# Design review: a minibinder against a Sphingomonadales PLP-dependent enzyme

The target was a glutamate/tyrosine decarboxylase-like PLP-dependent enzyme from Sphingomonadales.

Target sequence: MFAHAGRVSSYPGLPQPPGIRQMQRELQQWALDLLEAPTGTTARLTSGGTESVILALRACLQSMEPADGVPEIVAAWSAHPCIDKAAALLGARLIRVPVGPDHRADLAAMAAAITPQTRMLYISFPSYAYGLEDDVVAFGALARERGLWLHVDACMSGFLAPFQRMNGEAIPPCGLNVPGVSSMSADFHKHGYAAKGASVLLLADESAQAIDFVYSDHPLPTMATETLAGTAPGAPFASAWAVMRYLGVDGYRRLAHDLSAARRAFVDAINAVPGFAVLGDPLFSLVVVTSPCHDMKIVHQRMAGRGWFTLAVTEPPGLHLNIGAGDVALAGRFAADLKAAGETV

Starting binder: MSEEDKELSKRFVKIALKQMGIEGPIELTPLTVAQALGRALAAHYALVEAEDKNFDEEDLRILASINFDALTNDDIVEIVDDVYEELTS

A model of the two together, with the target as the first chain:
């Protein structure tokens, strides 16, 4: 024996040590309970949102009637590129549909893009690009009407929205408790405040359960795995488990409250600066700053020179902010610097 | 969990913070300390395949001796807060 009981094995296909399996079971149950998942929903722990989306598309294609030709995914243009990767790896064609004038997934346009080869509708709650949530209830109804798999990408909100709702914020429903939602992805390593490498995929269909990767036609013992990785590391999940036990419901509610206060302070301060506006009415951590009259490439450079390091959005041109729970005090300085960055020299 | 085991846990949390590259006050928060406790738990249960090699043999023996099966939520809060307070005082 080259492994000891209670230690991570370097041999693929060996079960996780009992202590880690218990932490994993607790994380799975916490996700199911927190997201109010219906009876029969399964939770699959993954290394991140990209793996979650790959596995969701595999579950979709494995459980639905095969397409005549190339299976298709219909997604908003705002969808995260992890769906492009999933489509490429699994031999599906991705149809990206322009967003509506509100920068959310366009229900009518996405419905018009459905073909006999369509298997999945892919929406975001919120989109990473815009920080604006797609209408999960309306897309759930469409998916039921057309017999399609609806995936909700909730990587940014899955461990934030439930606590915002507990705090009394009006957050639309987004999970498998919405009729027509077949799967949902959420990241422990975002607003679960875990280290990188911890995510969950929720699946409505019990036939897509964790042991569909079974390998027996080889000279080693039969192996079964739940993930793309041959040997899944335990540290990301132990880290997520420790954070969730440390914070508890009250800790997460406090962080969600503070994040929402910070977002509101930034939104109000930005909207008060002449010539600038926040894109839409964001509910979560992501805020896009736009302008109809300023060159946002120049604004971005000037803000960087003042110590503000942001991503940029190219369409519409803007600054991409990820607001943290501790950021409320920064809103006033950000707005003052934004005003200065918009001024002609 | 015993007081001895809590003290040993704090030792390994501090080792895990160093392994994570959390060296200064910018990245040091109660949440990153909690993540480091999780890393120590994974090493105890032999879950960090490549990173077990960053502990010396005596440290691994001591880490394996900690009764983490007795770890409670109150123990987690105490361990995390005490390490954070020690490192930021």
């Amino acid at each position: 024996m080259f492994a000891h009981a209670g230690r991570v094995s370097s041999y693929p296909g060996l079960p996780q040590p009992p202590g880690i399996r218990q932490m994993q079971r607790e994380l799975q149950q916490w996700a199911l309970d927190l997201l109010e998942a219906p009876t029969g929903t399964t939770a699959r722990l993954t290394s991140g949102g990209t793996e979650s989306v790959i596995l969701a598309l595999r579950a979709c294609l494995q459980s639905m009637e095969p397409a005549d030709g190339v299976p298709e995914i219909v997604a908003a243009w705002s969808a995260h590129p992890c769906i492009d990767k999933a489509a490429a790896l699994l031999g599906a064609r991705l149809i990206r549909v322009p967003v509506g004038p509100d920068h959310r997934a366009d229900l009518a346009a996405m419905a018009a893009a459905i073909t006999p080869q369509t298997r999945m509708l892919y929406i975001s709650f919120p989109s990473y690009a815009y920080g604006l949530e797609d209408d999960v209830v309306a897309f759930g109804a469409l998916a039921r009407e057309r017999g399609l798999w609806l995936h909700v990408d909730a990587c940014m909100s899955g461990f934030l929205a439930p606590f915002q709702r507990m705090n009394g914020e009006a957050i639309p429903p987004c999970g498998l408790n919405v009729p027509g939602v077949s799967s949902m992805s959420a990241d422990f390593h975002k607003h679960g405040y875990a280290a990188k490498g911890a995510s969950v995929l929720l699946l409505a269909d019990e036939s897509a359960q964790a042991i569909d990767f079974v390998y027996s036609d080889h000279p080693l013992p039969t192996m079964a795995t739940e993930t793309l990785a041959g040997t899944a590391p335990g540290a990301p999940f132990a880290s997520a488990w420790a954070v969730m036990r440390y914070l508890g419901v009250d800790g997460y509610r406090r962080l969600a409250h503070d994040l929402s206060a910070a977002r509101r302070a930034f939104v109000d301060a930005i909207n008060a600066v002449p010539g600038f506006a926040v894109l839409g009415d964001p509910l979560f951590s992501l805020v896009v700053v736009t302008s109809p009259c300023h060159d946002m490439k120049i604004v971005h450079q000037r803000m960087a020179g003042r110590g503000w390091f942001t991503l940029a959005v190219t369409e519409p041109p803007g600054l991409h902010l990820n607001i943290g729970a501790g950021d409320v005090a920064l809103a006033g300085r950000f707005a003052a610097d934004l005003k200065a960055a918009g001024e002609t020299v | 969990m015993s007081e001895e085991d809590k003290e040993l846990s704090k030792r390994f949390v501090k080792i895990a913070l160093k392994q994570m590259g959390i060296e200064g006050p910018i990245e040091l928060t109660p949440l990153t300390v909690a993540q480091a406790l999780g890393r120590a738990l994974a090493a105890h249960y032999a879950l960090v395949e490549a990173e077990d090699k960053n502990f010396d043999e005596e440290d691994l023996r001591i880490l394996a001796s900690i009764n983490f099966d007795a770890l409670t939520n109150d123990d987690i809060v105490e361990i995390v807060d005490d390490v954070y307070e020690e490192l930021t005082s």

Every structure and outcome here was predicted by computation, not measured in a lab.

## Leu31 to Phe, Ala34 to Asn, Val80 to Ile

In binder helix 2, Leu31 lay against the target's Tyr193, Tyr246 and Leu247, and Ala34 against Val243 and Tyr246. Val80, in helix 4, also met Tyr246. The predicted effect of these changes on binding was strongly negative.

Asn34 and Ile80 kept the same partners, but Phe31 traded Tyr246 for Leu255, and binder Gln35 lost its hydrogen bond to the target's Tyr193 backbone. The added bulk may have crowded this patch.

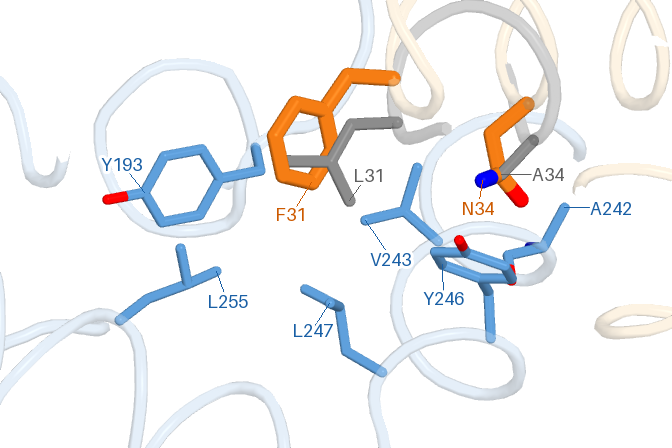
Leu31 to Phe and Ala34 to Asn near target Tyr193, Val243 and Tyr246, with old side chains gray, new ones orange and target residues blue. Here and below, any dashes link polar atoms that lie close in one sampled model; only those that persist from model to model count as bonds in the text.

## Leu31 to Lys, Gln35 to Tyr, Ile76 to Gln

Besides Leu31, this mutant replaced Gln35, which bonded to target Tyr193 and touched Ala194 and Ala195, and Ile76, which rested on target Trp241, Arg245 and Tyr246. The binder's modelled hold loosened sharply.

No reliable binding arrangement emerged. Putting charged or polar groups at two hydrophobic contacts was a plausible cause.

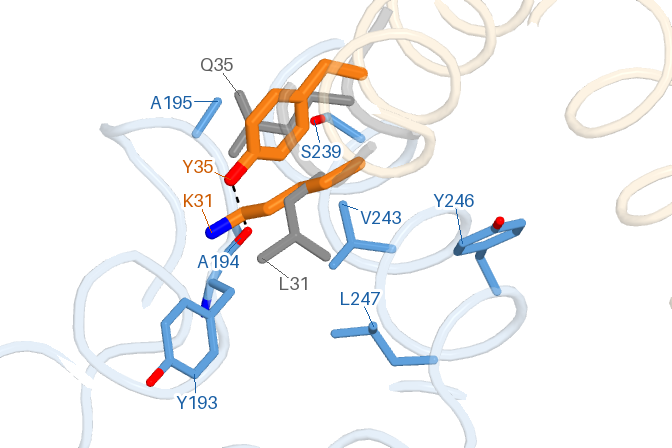
Gln35 to Tyr and Leu31 to Lys near target Tyr193, Ala195 and Leu247.

## Gly38 to Tyr, Glu49 to Thr, Leu60 to Tyr

Binder Gly38 grazed the target's Ala238, Ser239 and Ala242, while Glu49 and Leu60 had no consistent partners. These changes greatly lowered predicted affinity.

The mutant could not be placed with confidence. Glycine lets helices approach closely, so a ring at 38 may not have fitted, though that change was never tested alone.

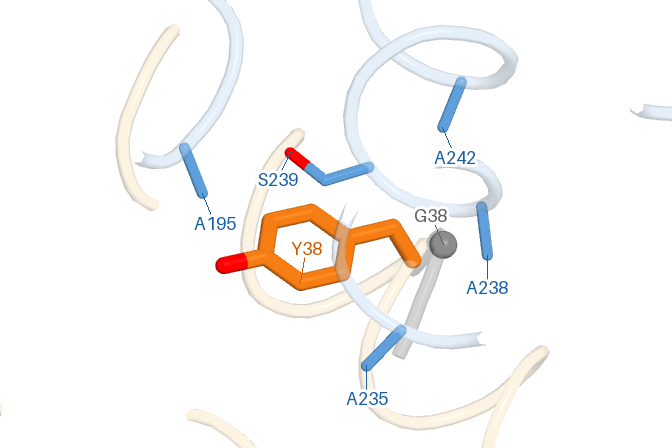
Gly38 to Tyr beside target Ala238, Ser239 and Ala242.

## Pro30 to Ala, Ala34 to Arg, Ala46 to Ile

Binder Pro30 and Ala34 both leaned on target Tyr246, and Ala46 brushed target Val8. Computed affinity showed a steep decline from the baseline.

The binder's position was again uncertain. Like asparagine earlier, arginine put a larger, polar group at 34, possibly a poor match for a snug hydrophobic site.

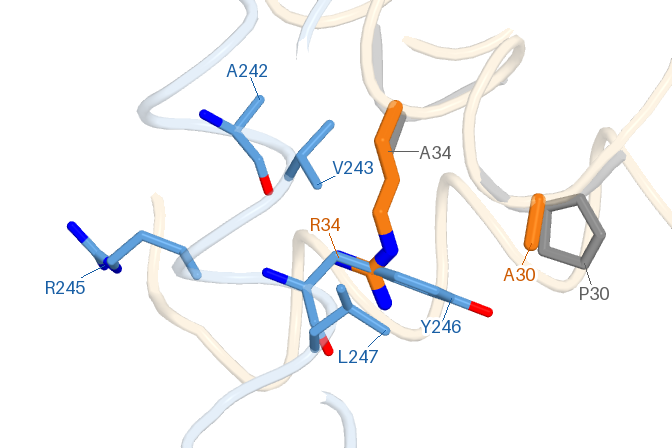
Ala34 to Arg and Pro30 to Ala, laid onto the earlier design's pose near target Val243 and Tyr246.

## Tyr45 to Met

Tyr45, in binder helix 2, covered the target's Gly19, Ile20 and Met23. Following this change, the binder was predicted to bind much more weakly.

Met45 reached the same residues, so the contacts did not explain the loss. A flat, rigid ring may cover this surface better than a flexible chain.

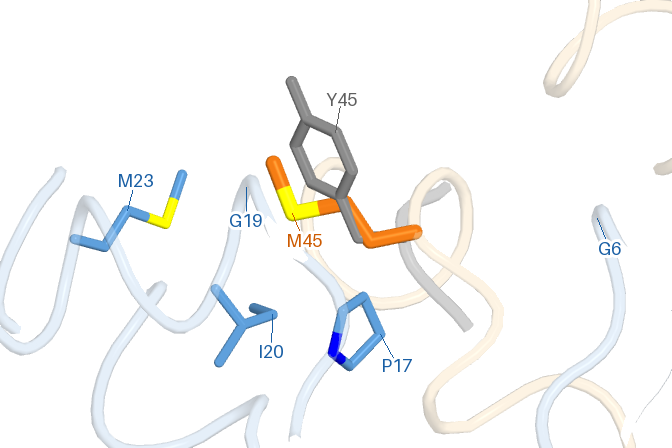
Tyr45 to Met against target Gly19, Ile20 and Met23.

## Ile76 to Thr

Binder Ile76 spanned target Trp241, Arg245 and Tyr246. The modelled effect of threonine there was unfavorable.

Thr76 lost Trp241 and the binder shifted, while the backbone of its Leu71 gained a hydrogen bond to target Arg245. That bond apparently could not compensate for a smaller, more polar side chain.

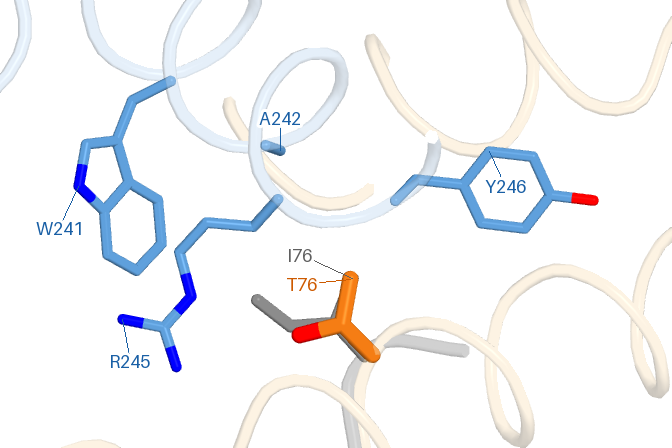
Ile76 to Thr near target Trp241, Arg245 and Tyr246.

## Ala46 to Asp, Leu71 to Phe

Binder Ala46 only skimmed target Val8, and Leu71, in a loop, touched target Trp241. The predicted effect on binding was roughly neutral, and the starting design remained the baseline.

Asp46 met target Pro233 and hydrogen-bonded to the Gly234 and Ala235 backbone. Phe71 kept Trp241 and added a backbone bond to Arg245. However, the binder moved, and its Tyr45 exchanged target Gly19 and Met23 for Ser10 and Gln16. Gains and losses may have cancelled.

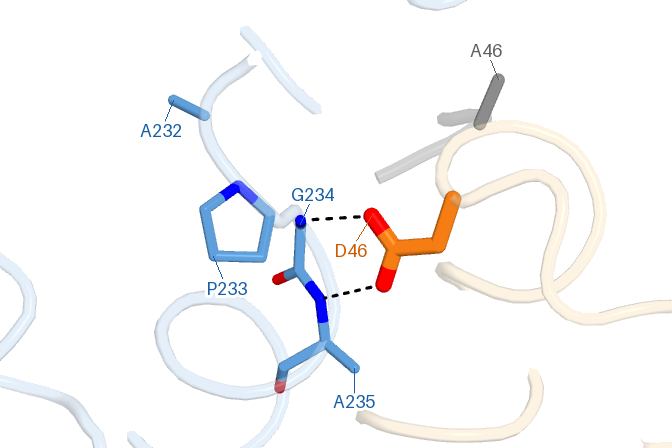
Ala46 to Asp near target Pro233, Gly234 and Ala235, with the old binder laid onto the new pose.

## Tyr45 to Ile, Val48 to Arg

Binder Tyr45 sat on target Gly19, Ile20 and Met23, whereas Val48 had no regular contact. With these changes, the predicted hold loosened greatly.

Ile45 kept those neighbors, Arg48 just reached target Ala5, and the binder shifted. Together with the methionine result, this suggested that the ring at 45 mattered.

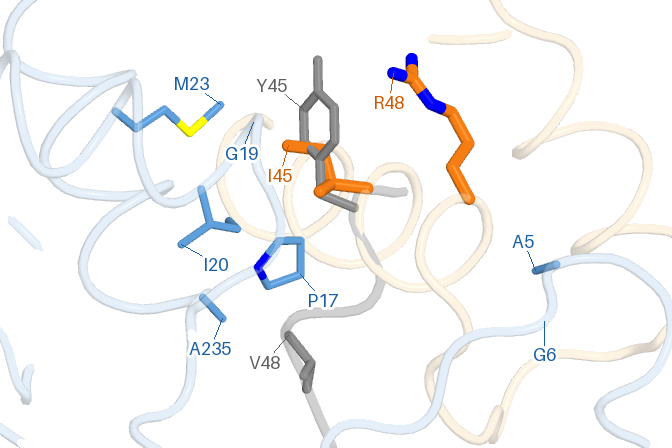
Tyr45 to Ile and Val48 to Arg near target Ala5, Gly19, Ile20 and Met23.

## Leu41 to Met, Ala46 to Trp, Val77 to Phe

Binder Leu41 bridged target Met23 and Trp241, Ala46 lay at the fringe of Val8, and Val77 touched Tyr246. These changes raised predicted affinity, and the mutant became the baseline.

Trp46 settled on target Pro17 and Ile20. Met41 retained only Trp241, Phe77 stayed on Tyr246, and binder Asn73 stopped packing against target Arg245. Filling the space at 46 was the likeliest benefit, but it was not isolated.

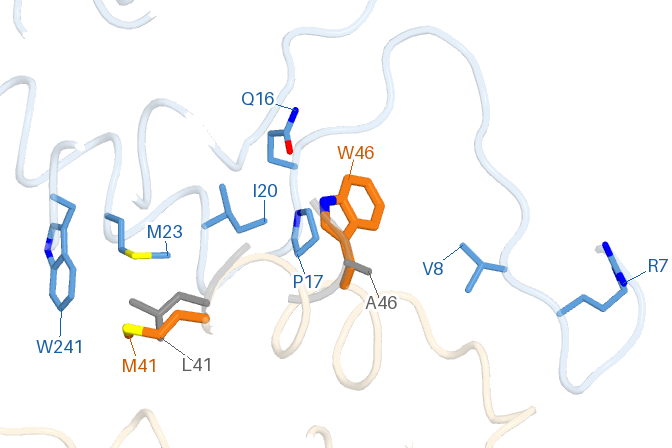
Ala46 to Trp and Leu41 to Met near target Pro17, Ile20, Met23 and Trp241.

## Pro30 to Val, Glu49 to Lys, Ile76 to Asn

Binder Pro30 touched target Tyr246, and Ile76 held its patch beside Trp241. Glu49 now lay on target Pro17 and Pro18 and bonded to the Gly19 backbone. Expected affinity fell far below the baseline.

No dependable pose was found. Asn76 was another polar replacement for isoleucine, and Lys49 could not accept a hydrogen bond as glutamate can; either might have contributed.

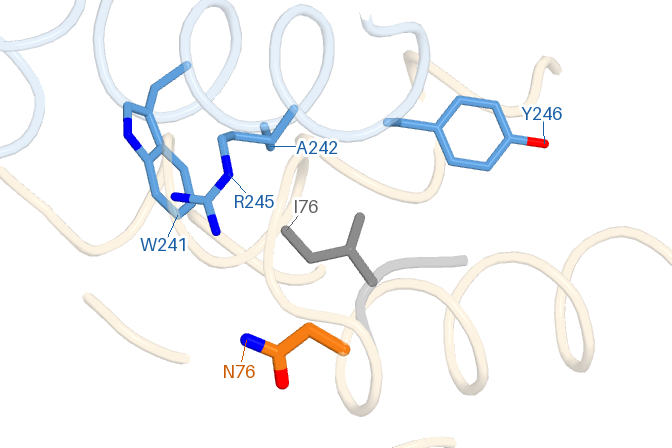
Ile76 to Asn, laid onto the earlier design's pose near target Trp241, Arg245 and Tyr246.

## Gln19 to Glu

Gln19, in binder helix 1, had no lasting contact with the target. Following this change, the binder was predicted to bind more strongly, and Glu19 was carried forward.

Glu19 lightly touched target Met1, and binder Met41 picked up target Met23. The carboxylate may have favored the target's amino terminus, although so faint a contact left the reason uncertain.

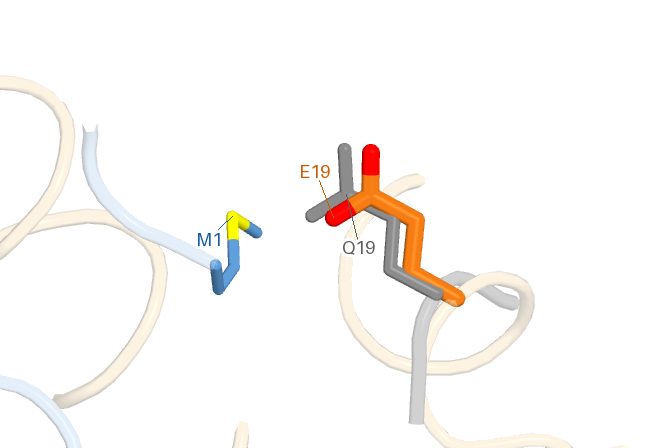
Gln19 to Glu beside target Met1.

## Met41 to Phe, Glu51 to Phe, Ile76 to Phe

Binder Met41 and Ile76 both contacted target Trp241, while Glu51, in a loop, had no stable partner. The computed effect on binding was highly unfavorable.

The complex could not be modelled confidently. Two new rings may have overfilled the space around Trp241.

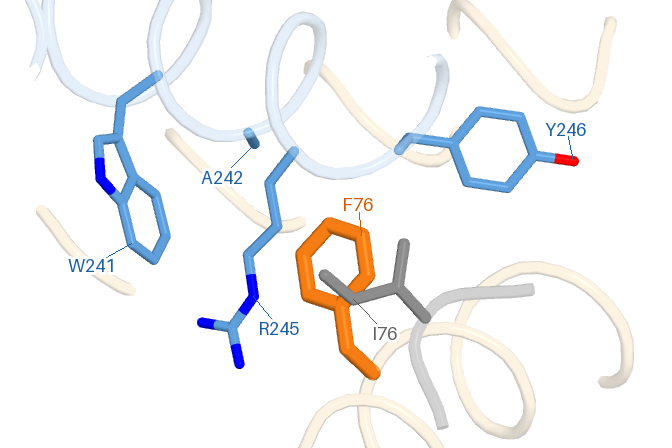
Ile76 to Phe near target Trp241, Arg245 and Tyr246.

## Glu19 to Met, Gln35 to Leu, Trp46 to Lys

Binder Glu19 grazed target Met1, Gln35 bonded to target Tyr193 and Ser239, and Trp46 rested on target Pro17 and Ile20. The predicted effect on binding was severely negative.

Met19 found no partner. Leu35 added packing on target Ala194 and Val243, but its side chain could not bond to Tyr193. Lys46 only brushed target Arg7 and Val8, the binder shifted, and its Glu49 left target Pro17 and Pro18. These losses probably outweighed the extra packing.

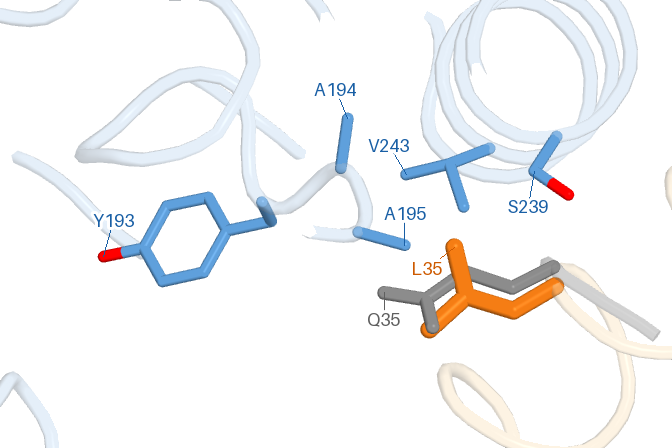
Gln35 to Leu near target Tyr193, Ala194, Ser239 and Val243.

## Trp46 to Tyr, Phe77 to Val

Binder Trp46 lay on target Pro17 and Ile20, and Phe77 on target Tyr246. With these changes, the modelled hold tightened, and the mutant became the baseline.

Tyr46 kept Pro17 and hydrogen-bonded to target Gln16 and the Gly234 backbone. The restored Val77 still met Tyr246, and binder Asn73 packed against target Arg245 again. Tyrosine plausibly combined the packing seen with tryptophan and the polar bonding seen with aspartate, though the reversion may also have helped.

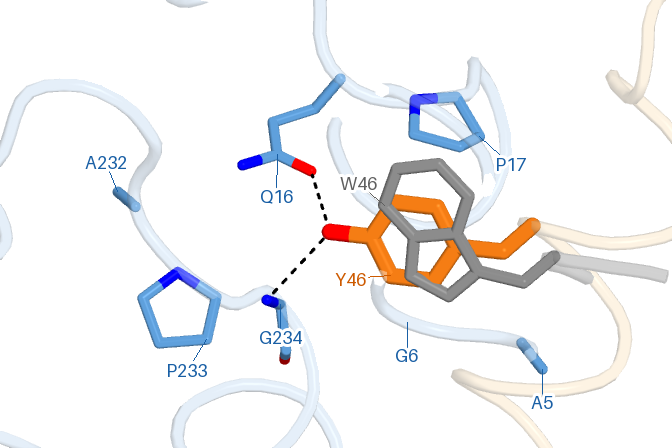
Trp46 to Tyr near target Gln16, Pro17 and Gly234.

## Glu19 to Tyr, Leu63 to Val

In this baseline, binder Glu19 hydrogen-bonded to the backbone of target Met1 and Phe2, and Leu63, in helix 3, touched Phe2. The changes sharply lowered predicted affinity.

Neither new residue kept a steady contact. Binder Phe12 also lost target Met1, and Ala16 and Ala43 lost Phe2. Removing the carboxylate and shortening the leucine seemingly released the target's amino-terminal end.

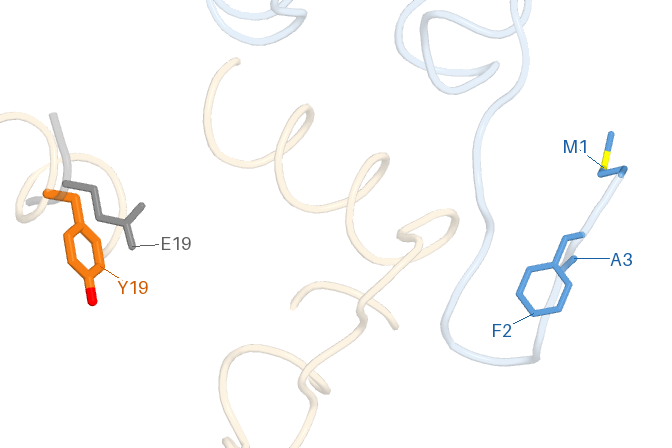
Glu19 to Tyr beside target Met1, Phe2 and Ala3.

## The final design and what the target favored

The best design was the mutant with Trp46 to Tyr and Phe77 to Val. Its net changes were Gln19 to Glu, Leu41 to Met and Ala46 to Tyr. It had a confidently modelled interface and was predicted to bind far better than the start.

Final binder: MSEEDKELSKRFVKIALKEMGIEGPIELTPLTVAQALGRAMAAHYYLVEAEDKNFDEEDLRILASINFDALTNDDIVEIVDDVYEELTS

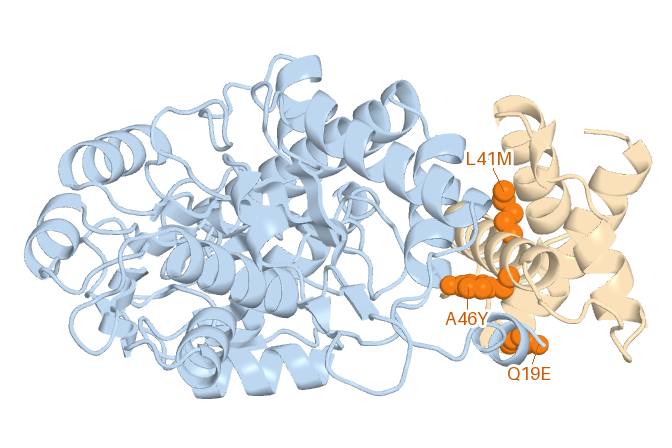
The final complex, with the target pale blue, the binder pale orange and side chains that differ from the start as orange spheres.

The predictions favored compact hydrophobic residues around the target's Trp241, Val243 and Tyr246: binder Pro30, Leu31, Ala34, Met41, Ile76, Val77 and Val80. Binder Gln35 and Asp81 supplied hydrogen bonds to target Tyr193 and Tyr246.

Rings were favored at binder 45, over target Gly19, Ile20 and Met23, and at 46, where tyrosine could both pack and bond. Glutamate was preferred at binder 19, with Phe12, Ala16, Ala43 and Leu63 also gathered around target Met1 and Phe2. That site may depend on where this target sequence begins.

The clearest things to avoid were losing the ring at binder 45 and putting a small polar residue at 76. Larger side chains at 34, 38 or 76, lysine at 31 or 46, and replacements for Gln35 or Glu19 also appeared in poorly predicted mutants, but only alongside other changes.